The target is a polymerase beta nucleotidyltransferase domain-containing protein from Nitrospirota, possibly just one domain of it.

Target sequence: MITIKDDVIAKLKSFLLGYDNAIFAFLFGSYAEGSVTRDSDLDIAIFFNSRPDIYMRNELRGELEKMLGKTADLVALNDASPVIRMQVLRKGILLVNKYPMVYNEFFVNTIKEYYDLKQNRKQIEENIFKGRIYA

Starting nanobody, numbered sequentially along the chain: EVQLVESGGGLVQAGGFLRLSCELRGSTLSNYVMAWFRQAPGKEREFVAGMKDVAVYAEFVKGRFTISRDNAKSTVYLQMSSLKPEDTAIYFCARIELPPYGQPGGLKEYWGRGTQVTVSS

Folding the sequences together gives this model.
């Protein structure tokens, strides 16, 4: 049985393969987790070769929405927080990976930054709990 | 069943060096990120170094440690030099799977039991 998810994934992969500025990309959110409805938004995470400005991102989103017939949300992995990057890695579907060494370095850096963030947040929370923050 | 076995820890004086080993049993190193973490008493586990193709290091390493791998032996190393008392910790090896291409995600982390490194002043 072909699902709406399979058709969307195929079209999205084909588009991204031809989109030179995408180094690698994920589908995440409801489509990746299998909770898709007909009204579900597309959550797409892209690592760009050259980070697009707001106008370029809006144009890309519009082109994707026109091609897919669905509302799309774009995340630039170049700028995303370690929490969002880790969420994409844990629950997303890797659609294209044109430069594996770039992807692999992104992956290891995300792990490093995520664990650095967890440690810092834990220390801050403990200091607040113990009344140690004075400013 | 995947098993990670760390070795090479011990007691060393400040300024000294150690080489940690992590043997991966039940799998190969191929297509995985291998990483070293450490945990000092009363602290959270923190990233030390990791690699698939290119090595990434925590800021505190500052060129003192080198991660490397020997795929034929399914072994990852952490060469530590210029050791400081602050480096005292249990060092853990981890294997972290990259998300599969074209399939729903899954980031699986496999951890060793750790090896103690103690650096005396």
């Amino acid at each position: 049985m072909i699902t709406i998810k399979d058709d969307v994934i195929a079209k999205l992969k084909s588009f991204l393969l031809g989109y030179d500025n995408a180094i690698f990309a994920f589908l995440f959110g409801s489509y990746a987790e299998g909770s898709v409805t007909r009204d579900s938004d597309l959550d797409i995470a892209i690592f760009f070769n050259s980070r697009p400005d707001i106008y370029m991102r809006n144009e890309l989103r519009g082109e994707l929405e026109k091609m897919l017939g669905k509302t799309a949300d774009l995340v630039a992995l170049n700028d995303a927080s370690p929490v969002i990057r880790m969420q994409v890695l844990r629950k997303g579907i890797l659609l294209v990976n044109k430069y594996p060494m770039v992807y692999n370095e992104f992956f290891v850096n995300t792990i490093k930054e995520y664990y650095d963030l967890k440690q810092n947040r834990k220390q801050i929370e403990e200091n607040i709990f113990k009344g140690r923050i004075y400013a | 069943e995947v098993q990670l076995v760390e070795s090479g820890g011990g007691l060393v004086q400040a300024g000294g060096f150690l080489r940690l080993s992590c043997e991966l049993r039940g799998s190969t190193l191929s297509n995985y990120v291998m990483a070293w973490f450490r945990q000092a008493p009363g602290k959270e586990r923190e990233f030390v170094a990791g690699m698939k193709d290119v090595a990434v290091y925590a800021e505190f390493v500052k060129g003192r440690f080198t991660i490397s791998r020997d795929n034929a032996k399914s072994t990852v190393y952490l060469q530590m030099s210029s050791l400081k008392p602050e480096d005292t910790a249990i060092y853990f090896c981890a294997r972290i799977e990259l998300p599969p291409y074209g399939q729903p995600g899954g980031l699986k982390e496999y951890w060793g039991r750790g090896t103690q490194v103690t650096v005396s002043s």

All structures and outcomes here are computed rather than measured, with each effect judged by comparing modelled interfaces.

## Variant 1: K52G and Y101L

K52 in CDR2 rests against target N104. Y101 in CDR3 covers the target's L94, L95 and V96 strand and hydrogen-bonds to the L95 backbone.

The pair is predicted to improve binding and becomes the parent. Leucine covers the same strand without the hydrogen bond, while G52 only grazes target N104 and V108. Binder D53 and L98 make new contacts with N104, so removing lysine may let the loops settle closer, though either edit could be responsible.

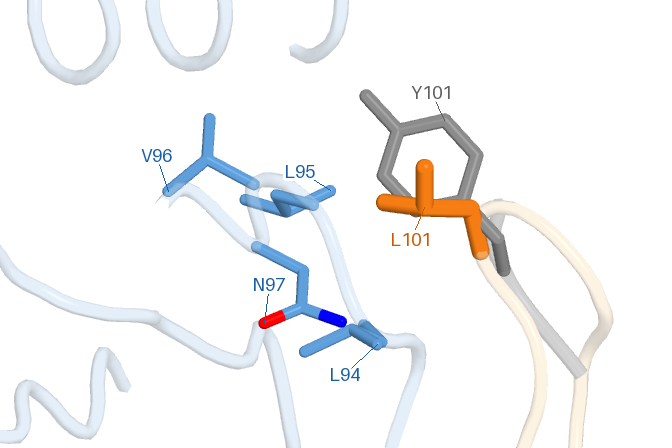
Y101L beside target L94, L95, V96 and N97, with the old side chain gray, the new one orange and target residues blue. Here and below, any dashes link polar atoms that lie close in one sampled model; the discussion ignores those that don't recur across predictions.

## Variant 2: V56N and L101M

V56 in CDR2 sits against target V108 and K112, and L101 lies on the strand.

Predicted binding is much weaker, so the parent stays. Asparagine hydrogen-bonds to target N109 and K112, and methionine extends to target N97, but binder D53 loses its backbone hydrogen bond to N104. Burying a polar amide where valine sat may cost more than the new bonds repay, as may the more flexible methionine.

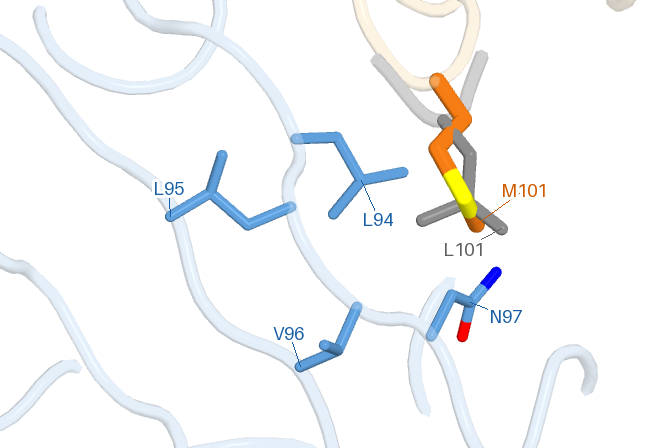
L101M against target L94, L95, V96 and N97.

## Variant 3: V54H and G102V

V54 in CDR2 touches target E105. G102 in CDR3 forms a backbone-to-backbone hydrogen bond with target L94.

This variant ranks far worse and is dropped. Valine preserves the backbone bond, but histidine hardly reaches E105, and binder D53 and P99 lose their packing on target N104 and F107, respectively. Both loops seem to be unsettled, with no telling which edit matters more.

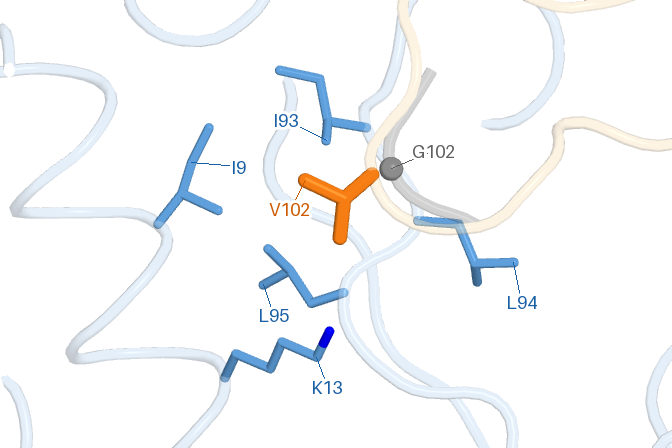
G102V near target K13, I93, L94 and L95.

## Variant 4: G102W and G106F

Both CDR3 glycines engage the target through the backbone, G102 with L94 and G106 with R90.

The edits are predicted to impair binding, and neither is kept. Both hydrogen bonds survive, and tryptophan adds packing on target K13 and L95, so the contacts do not explain the decline. Losing glycine's backbone freedom at one or both positions might strain the loop.

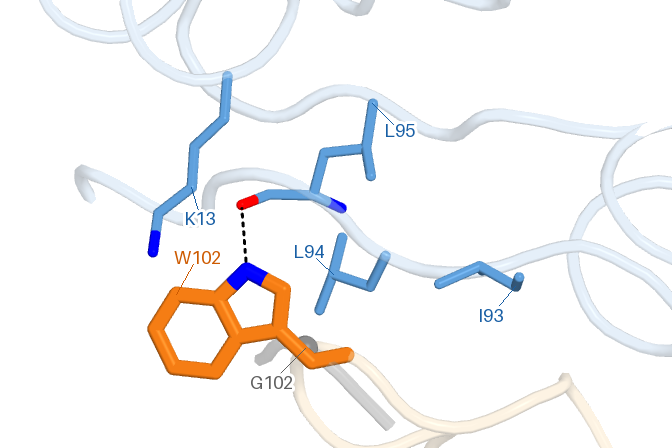
G102W beside target K13, I93, L94 and L95.

## Variant 5: A58P and L101V

A58 in CDR2 only brushes target K112 and D116, whereas L101 spans target L94 through V96.

The result ranks far below the parent, which stands. Proline makes the same faint contacts, but valine reaches only L94. Binder D53 also loses target N104, and I96 loses target I111. Valine is probably too short for the strand, although proline could also distort CDR2.

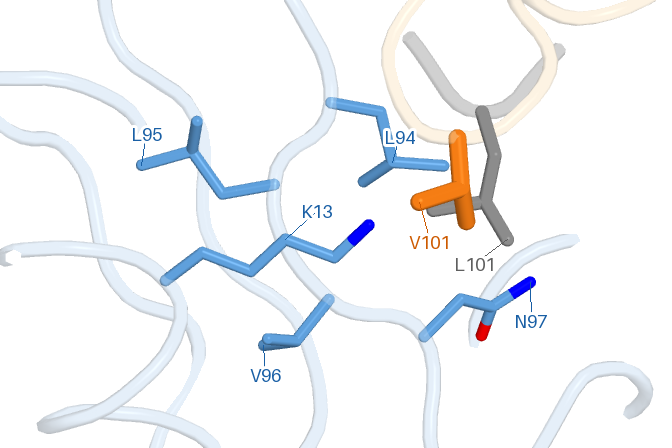
L101V with target L94, L95, V96 and N97.

## Variant 6: D53N and L107M

D53 in CDR2 packs against target N104, with a backbone hydrogen bond. L107 in CDR3 nestles among target L89, R90 and F107.

Predicted binding is stronger, and this becomes the parent. N53 keeps N104 and hydrogen-bonds to the backbone of target M101. M107 adds target M86 and a backbone bond with L89, while binder G106 gives up its bond to R90. A neutral amide plausibly suits a spot near acidic target E105, and methionine may fit its hydrophobic niche better. Their separate shares are unknown.

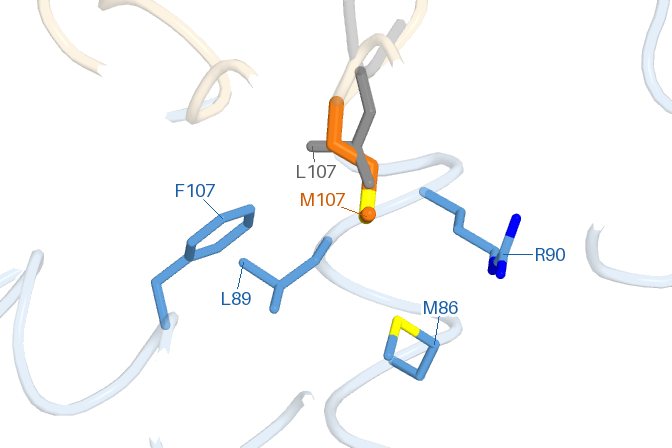
L107M among target M86, L89, R90 and F107.

## Variant 7: Y57H and A58F

In CDR2, Y57 has a backbone hydrogen bond to target K112, and A58 makes slight contact with target D116.

The variant ranks worse and is set aside. The nanobody shifts, leaving phenylalanine on target V108 and histidine without a stable contact. Binder N53 loses target M101, and F47 loses target I111. The bulky ring at 58 may be hard to accommodate in the parent's pose.

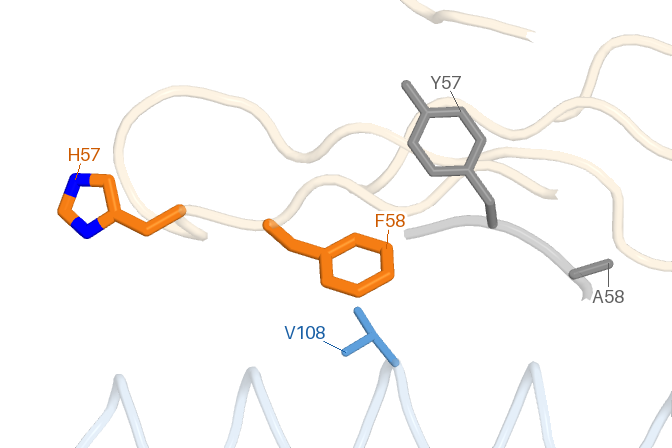
A58F and Y57H near target V108, with the old binder laid onto the new pose.

## Variant 8: I96L and L98P

These CDR3 residues face a target helix, I96 touching F107 and I111, and L98 touching Y103, N104 and F107.

Predicted binding is essentially unchanged, so the parent is retained. L96 keeps isoleucine's partners, and P98 holds Y103 and F107 while releasing N104. The hydrophobic patch stays largely covered, which probably explains the tolerance.

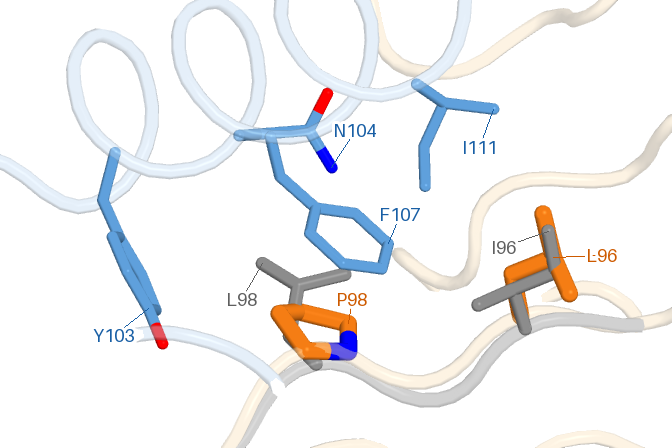
L98P and I96L against target Y103, N104, F107 and I111.

## Variant 9: E59L, I96L, E97D and L98P

The previous two edits return, at the positions facing target Y103, N104, F107 and I111. Alongside them, E59 in CDR2 sits close to the like-charged target D116, and E97 in CDR3 skims target F107.

This combination ranks better, and all four edits enter the parent. L59 packs against D116 with a backbone hydrogen bond, while D97 stays marginal. L96 and P98 behave as in variant 8, which was neutral, so the gain points to E59L or E97D. Relief of charge repulsion at 59 is the likelier explanation.

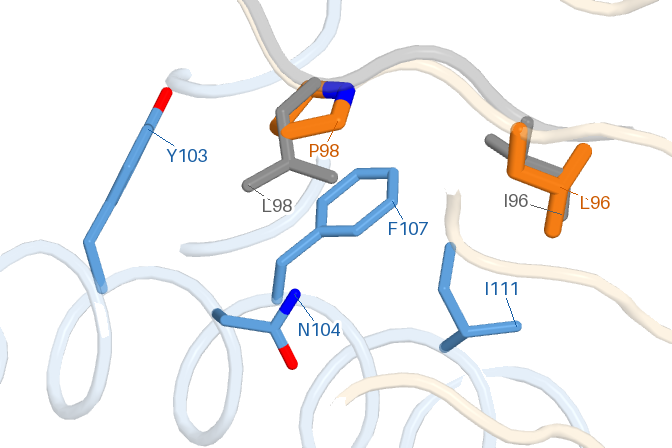
L98P and I96L beside target Y103, N104, F107 and I111.

## Variant 10: L96I and P98G

L96 contacts target F107 and I111, and P98 lies against target Y103 and F107.

Predicted binding weakens, and the parent stays. Isoleucine keeps both partners, but glycine scarcely meets the aromatic rings. Binder P99 loses its backbone bond to Y103, and framework E44 loses its salt bridge with target K118. Since earlier parents carried I96, the glycine is the main suspect, removing both packing surface and stiffness.

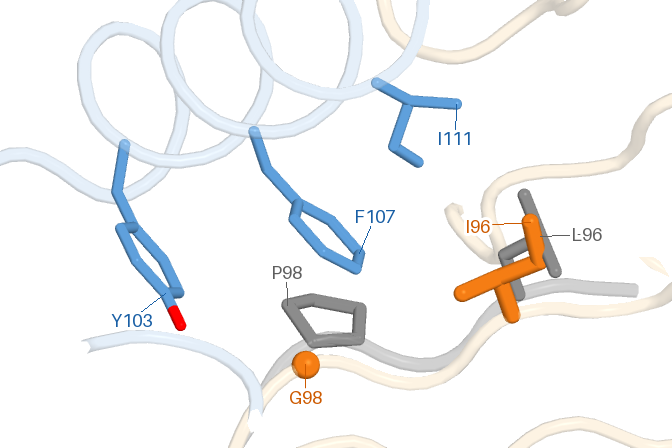
L96I and P98G near target Y103, F107 and I111.

## Variant 11: Y57P, A58G, L96Y and G105P

Y57 has a backbone bond to target K112, and A58 grazes K112 and D116. In CDR3, L96 covers target F107 and I111, and G105 lightly touches target R90.

The set is predicted to impair binding and is discarded. The pose shifts, with no lasting contact from P57, G58 or P105. Tyrosine leaves F107, packing on I111 and hydrogen-bonding to target Y115, while framework F47 loses I111 and K112. An oversized residue at 96 or the altered loop backbones could each displace the nanobody.

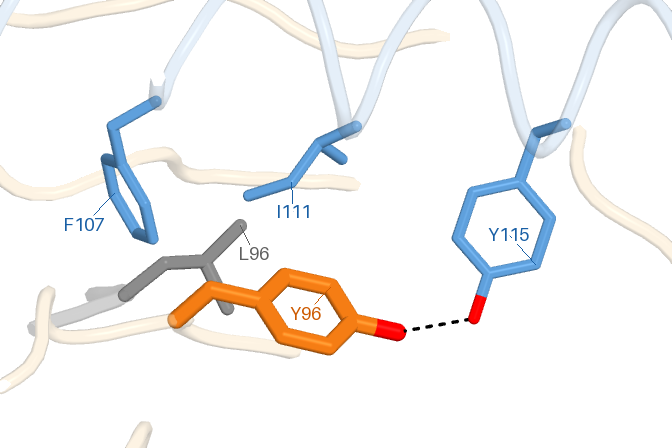
L96Y with target F107, I111 and Y115.

## Variant 12: L59G and P99G

L59 rests on target D116. P99 in CDR3 fits against target F26 and L89 and has a backbone hydrogen bond to Y103.

Predicted binding falls sharply, so neither edit is kept. G59 retains only a backbone bond to D116. G99 loses proline's contacts and just brushes target L94, and binder M107 loses its packing on L89. Removing the proline ring probably leaves a hydrophobic hollow empty and loosens CDR3, though L59G may contribute.

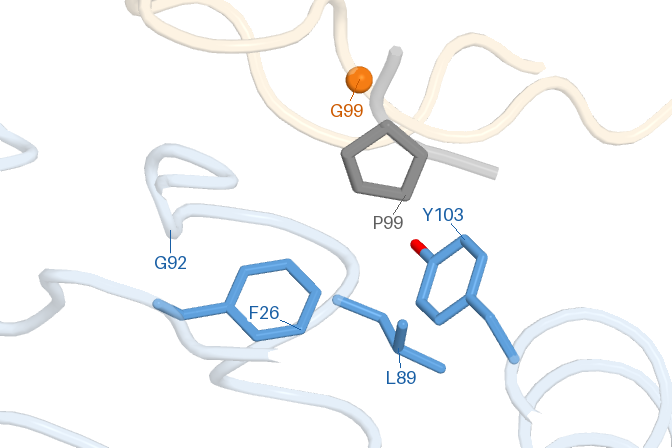
P99G near target F26, L89, G92 and Y103.

## Variant 13: A58D, P99W, G102W and M107H

A58 lies at the edge of target K112 and D116. P99 contacts target F26, L89 and Y103, G102 bonds to the target L94 backbone, and M107 sits among target L89, R90 and F107.

This variant ranks far worse and is rejected. The model cannot place the nanobody with confidence, so there are no contacts to interpret. Crowding from the tryptophans, a polar histidine in a hydrophobic niche and an acid near D116 are all possible causes.

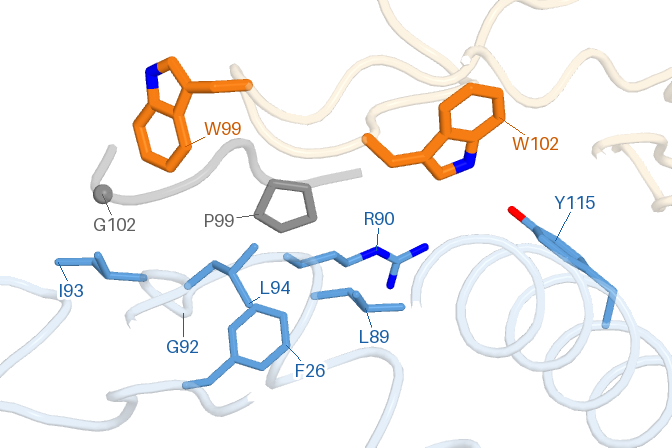
P99W and G102W near target F26, L89, I93 and L94, with the variant laid onto the earlier design's pose.

## Variant 14: P98V and P99S

P98 touches target Y103 and F107, and P99 reaches target F26, L89 and Y103.

Replacing them is predicted to impair binding severely, and the parent stands. Valine keeps only Y103, serine just skims target L94, and binder N53 loses target N104. Leucine was tolerated at 98, while every variant lacking P99 has fared much worse. That implicates P99, although it is never edited alone.

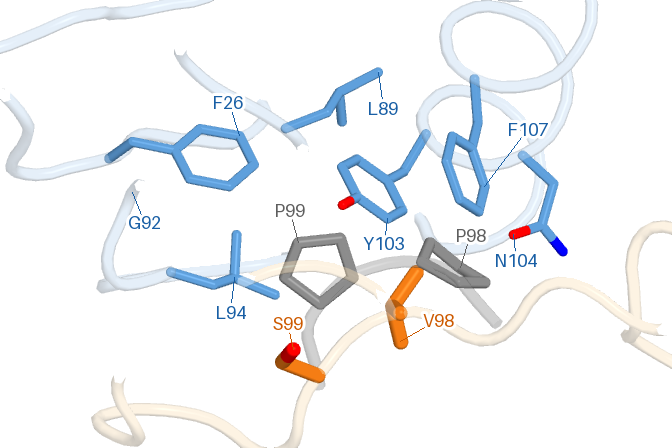
P98V and P99S near target F26, L89, Y103 and F107.

## Variant 15: V54I, V56L, L101Y and M107L

V54 touches target E105, and V56 touches target V108 and K112. L101 covers the target strand, and M107 contacts target L89, R90 and F107.

Although the edits are fairly conservative, predicted binding is much weaker and none is adopted. I54 loses E105, L56 trades K112 for N109, and binder N53 loses target N104. Y101 moves off target L94 and hydrogen-bonds to K13, while L107 keeps methionine's contacts. Both CDR3 residues occur in the starting design, so the larger CDR2 side chains may be disturbing a close fit.

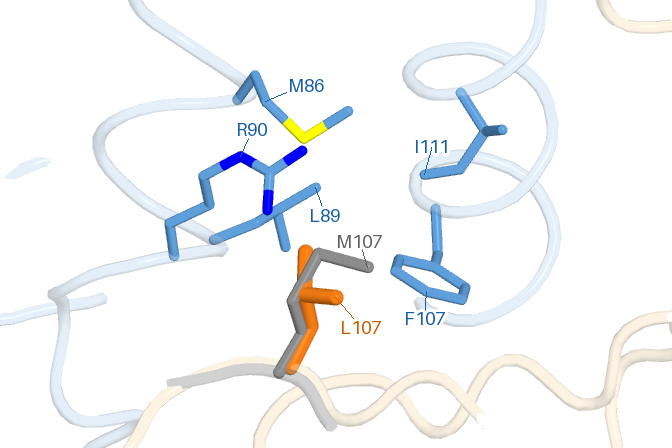
M107L among target M86, L89, R90, F107 and I111.

## Variant 16: P98F and P104V

In CDR3, P98 lies on target Y103 and F107, and P104 lies on target I93.

The variant ranks worse and is not carried forward. Phenylalanine keeps both partners and adds target N104, and valine still touches I93. The contacts offer no explanation, but the loop may miss the rigidity of one or both prolines.

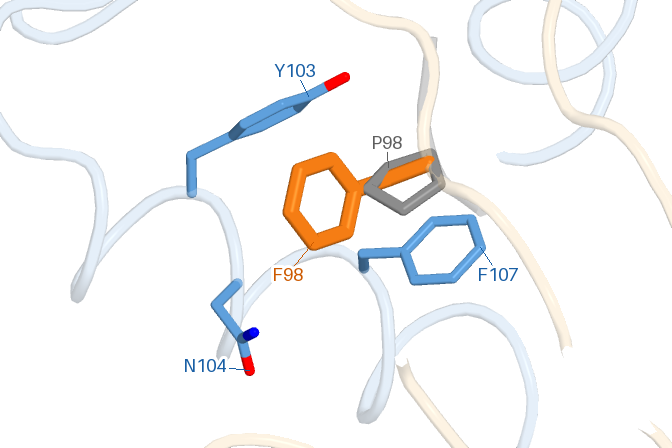
P98F beside target Y103, N104 and F107.

## Variant 17: L101Y and G102I

L101 packs along target L94, L95 and V96, and G102 bonds to the L94 backbone.

Predicted binding is about level with the parent, which is kept. Both new side chains lean on target K13 and L95, and the backbone bond persists. The added packing may offset lost coverage of L94 and V96. Glycine is therefore not essential at 102, at least beside tyrosine.

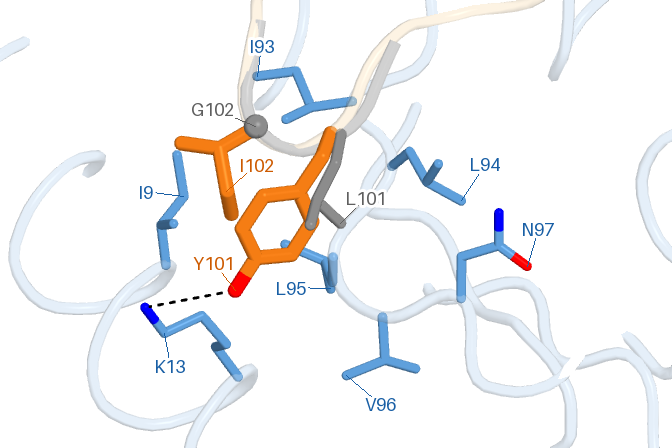
L101Y and G102I near target K13, L94, L95 and V96.

## What this target wants

The best design is variant 9, carrying K52G, D53N, E59L, I96L, E97D, L98P, Y101L and L107M. It ranks far better than the start, with a confidently predicted interface.

Final sequence: EVQLVESGGGLVQAGGFLRLSCELRGSTLSNYVMAWFRQAPGKEREFVAGMGNVAVYALFVKGRFTISRDNAKSTVYLQMSSLKPEDTAIYFCARLDPPPLGQPGGMKEYWGRGTQVTVSS

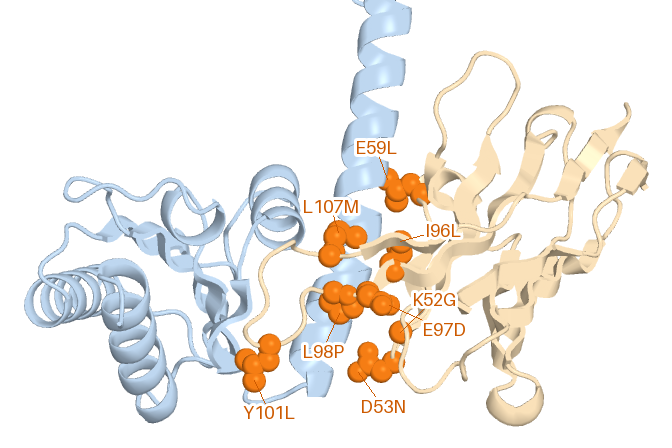
The final complex, with the target pale blue, the binder pale orange and side chains that differ from the start as orange spheres.

The predictions favor a CDR3 that covers the target's hydrophobic surface with moderately sized side chains. That means leucine or isoleucine at 96 against target F107 and I111, proline or leucine at 98 against Y103 and F107, and P99 against F26 and L89. Methionine at 107 suits the niche formed by target L89, R90 and F107. Position 101 needs enough reach for the target strand, as leucine or tyrosine provides, while 102 supplies a backbone bond to L94.

In CDR2, the favored pattern is G52, a neutral N53 at target N104, compact valines at 54 and 56, and an uncharged L59 beside target D116. Framework F37 and F47 cover target Y115, and E44 pairs with target K118.

The predictions argue against replacing P99, stripping the side chain from 98, shortening 101, adding bulk to CDR2 or putting an acid next to target D116. Extra hydrogen bonds or aromatic contacts do not by themselves lift the ranking. Because edits always come in groups, each single-position preference remains an inference.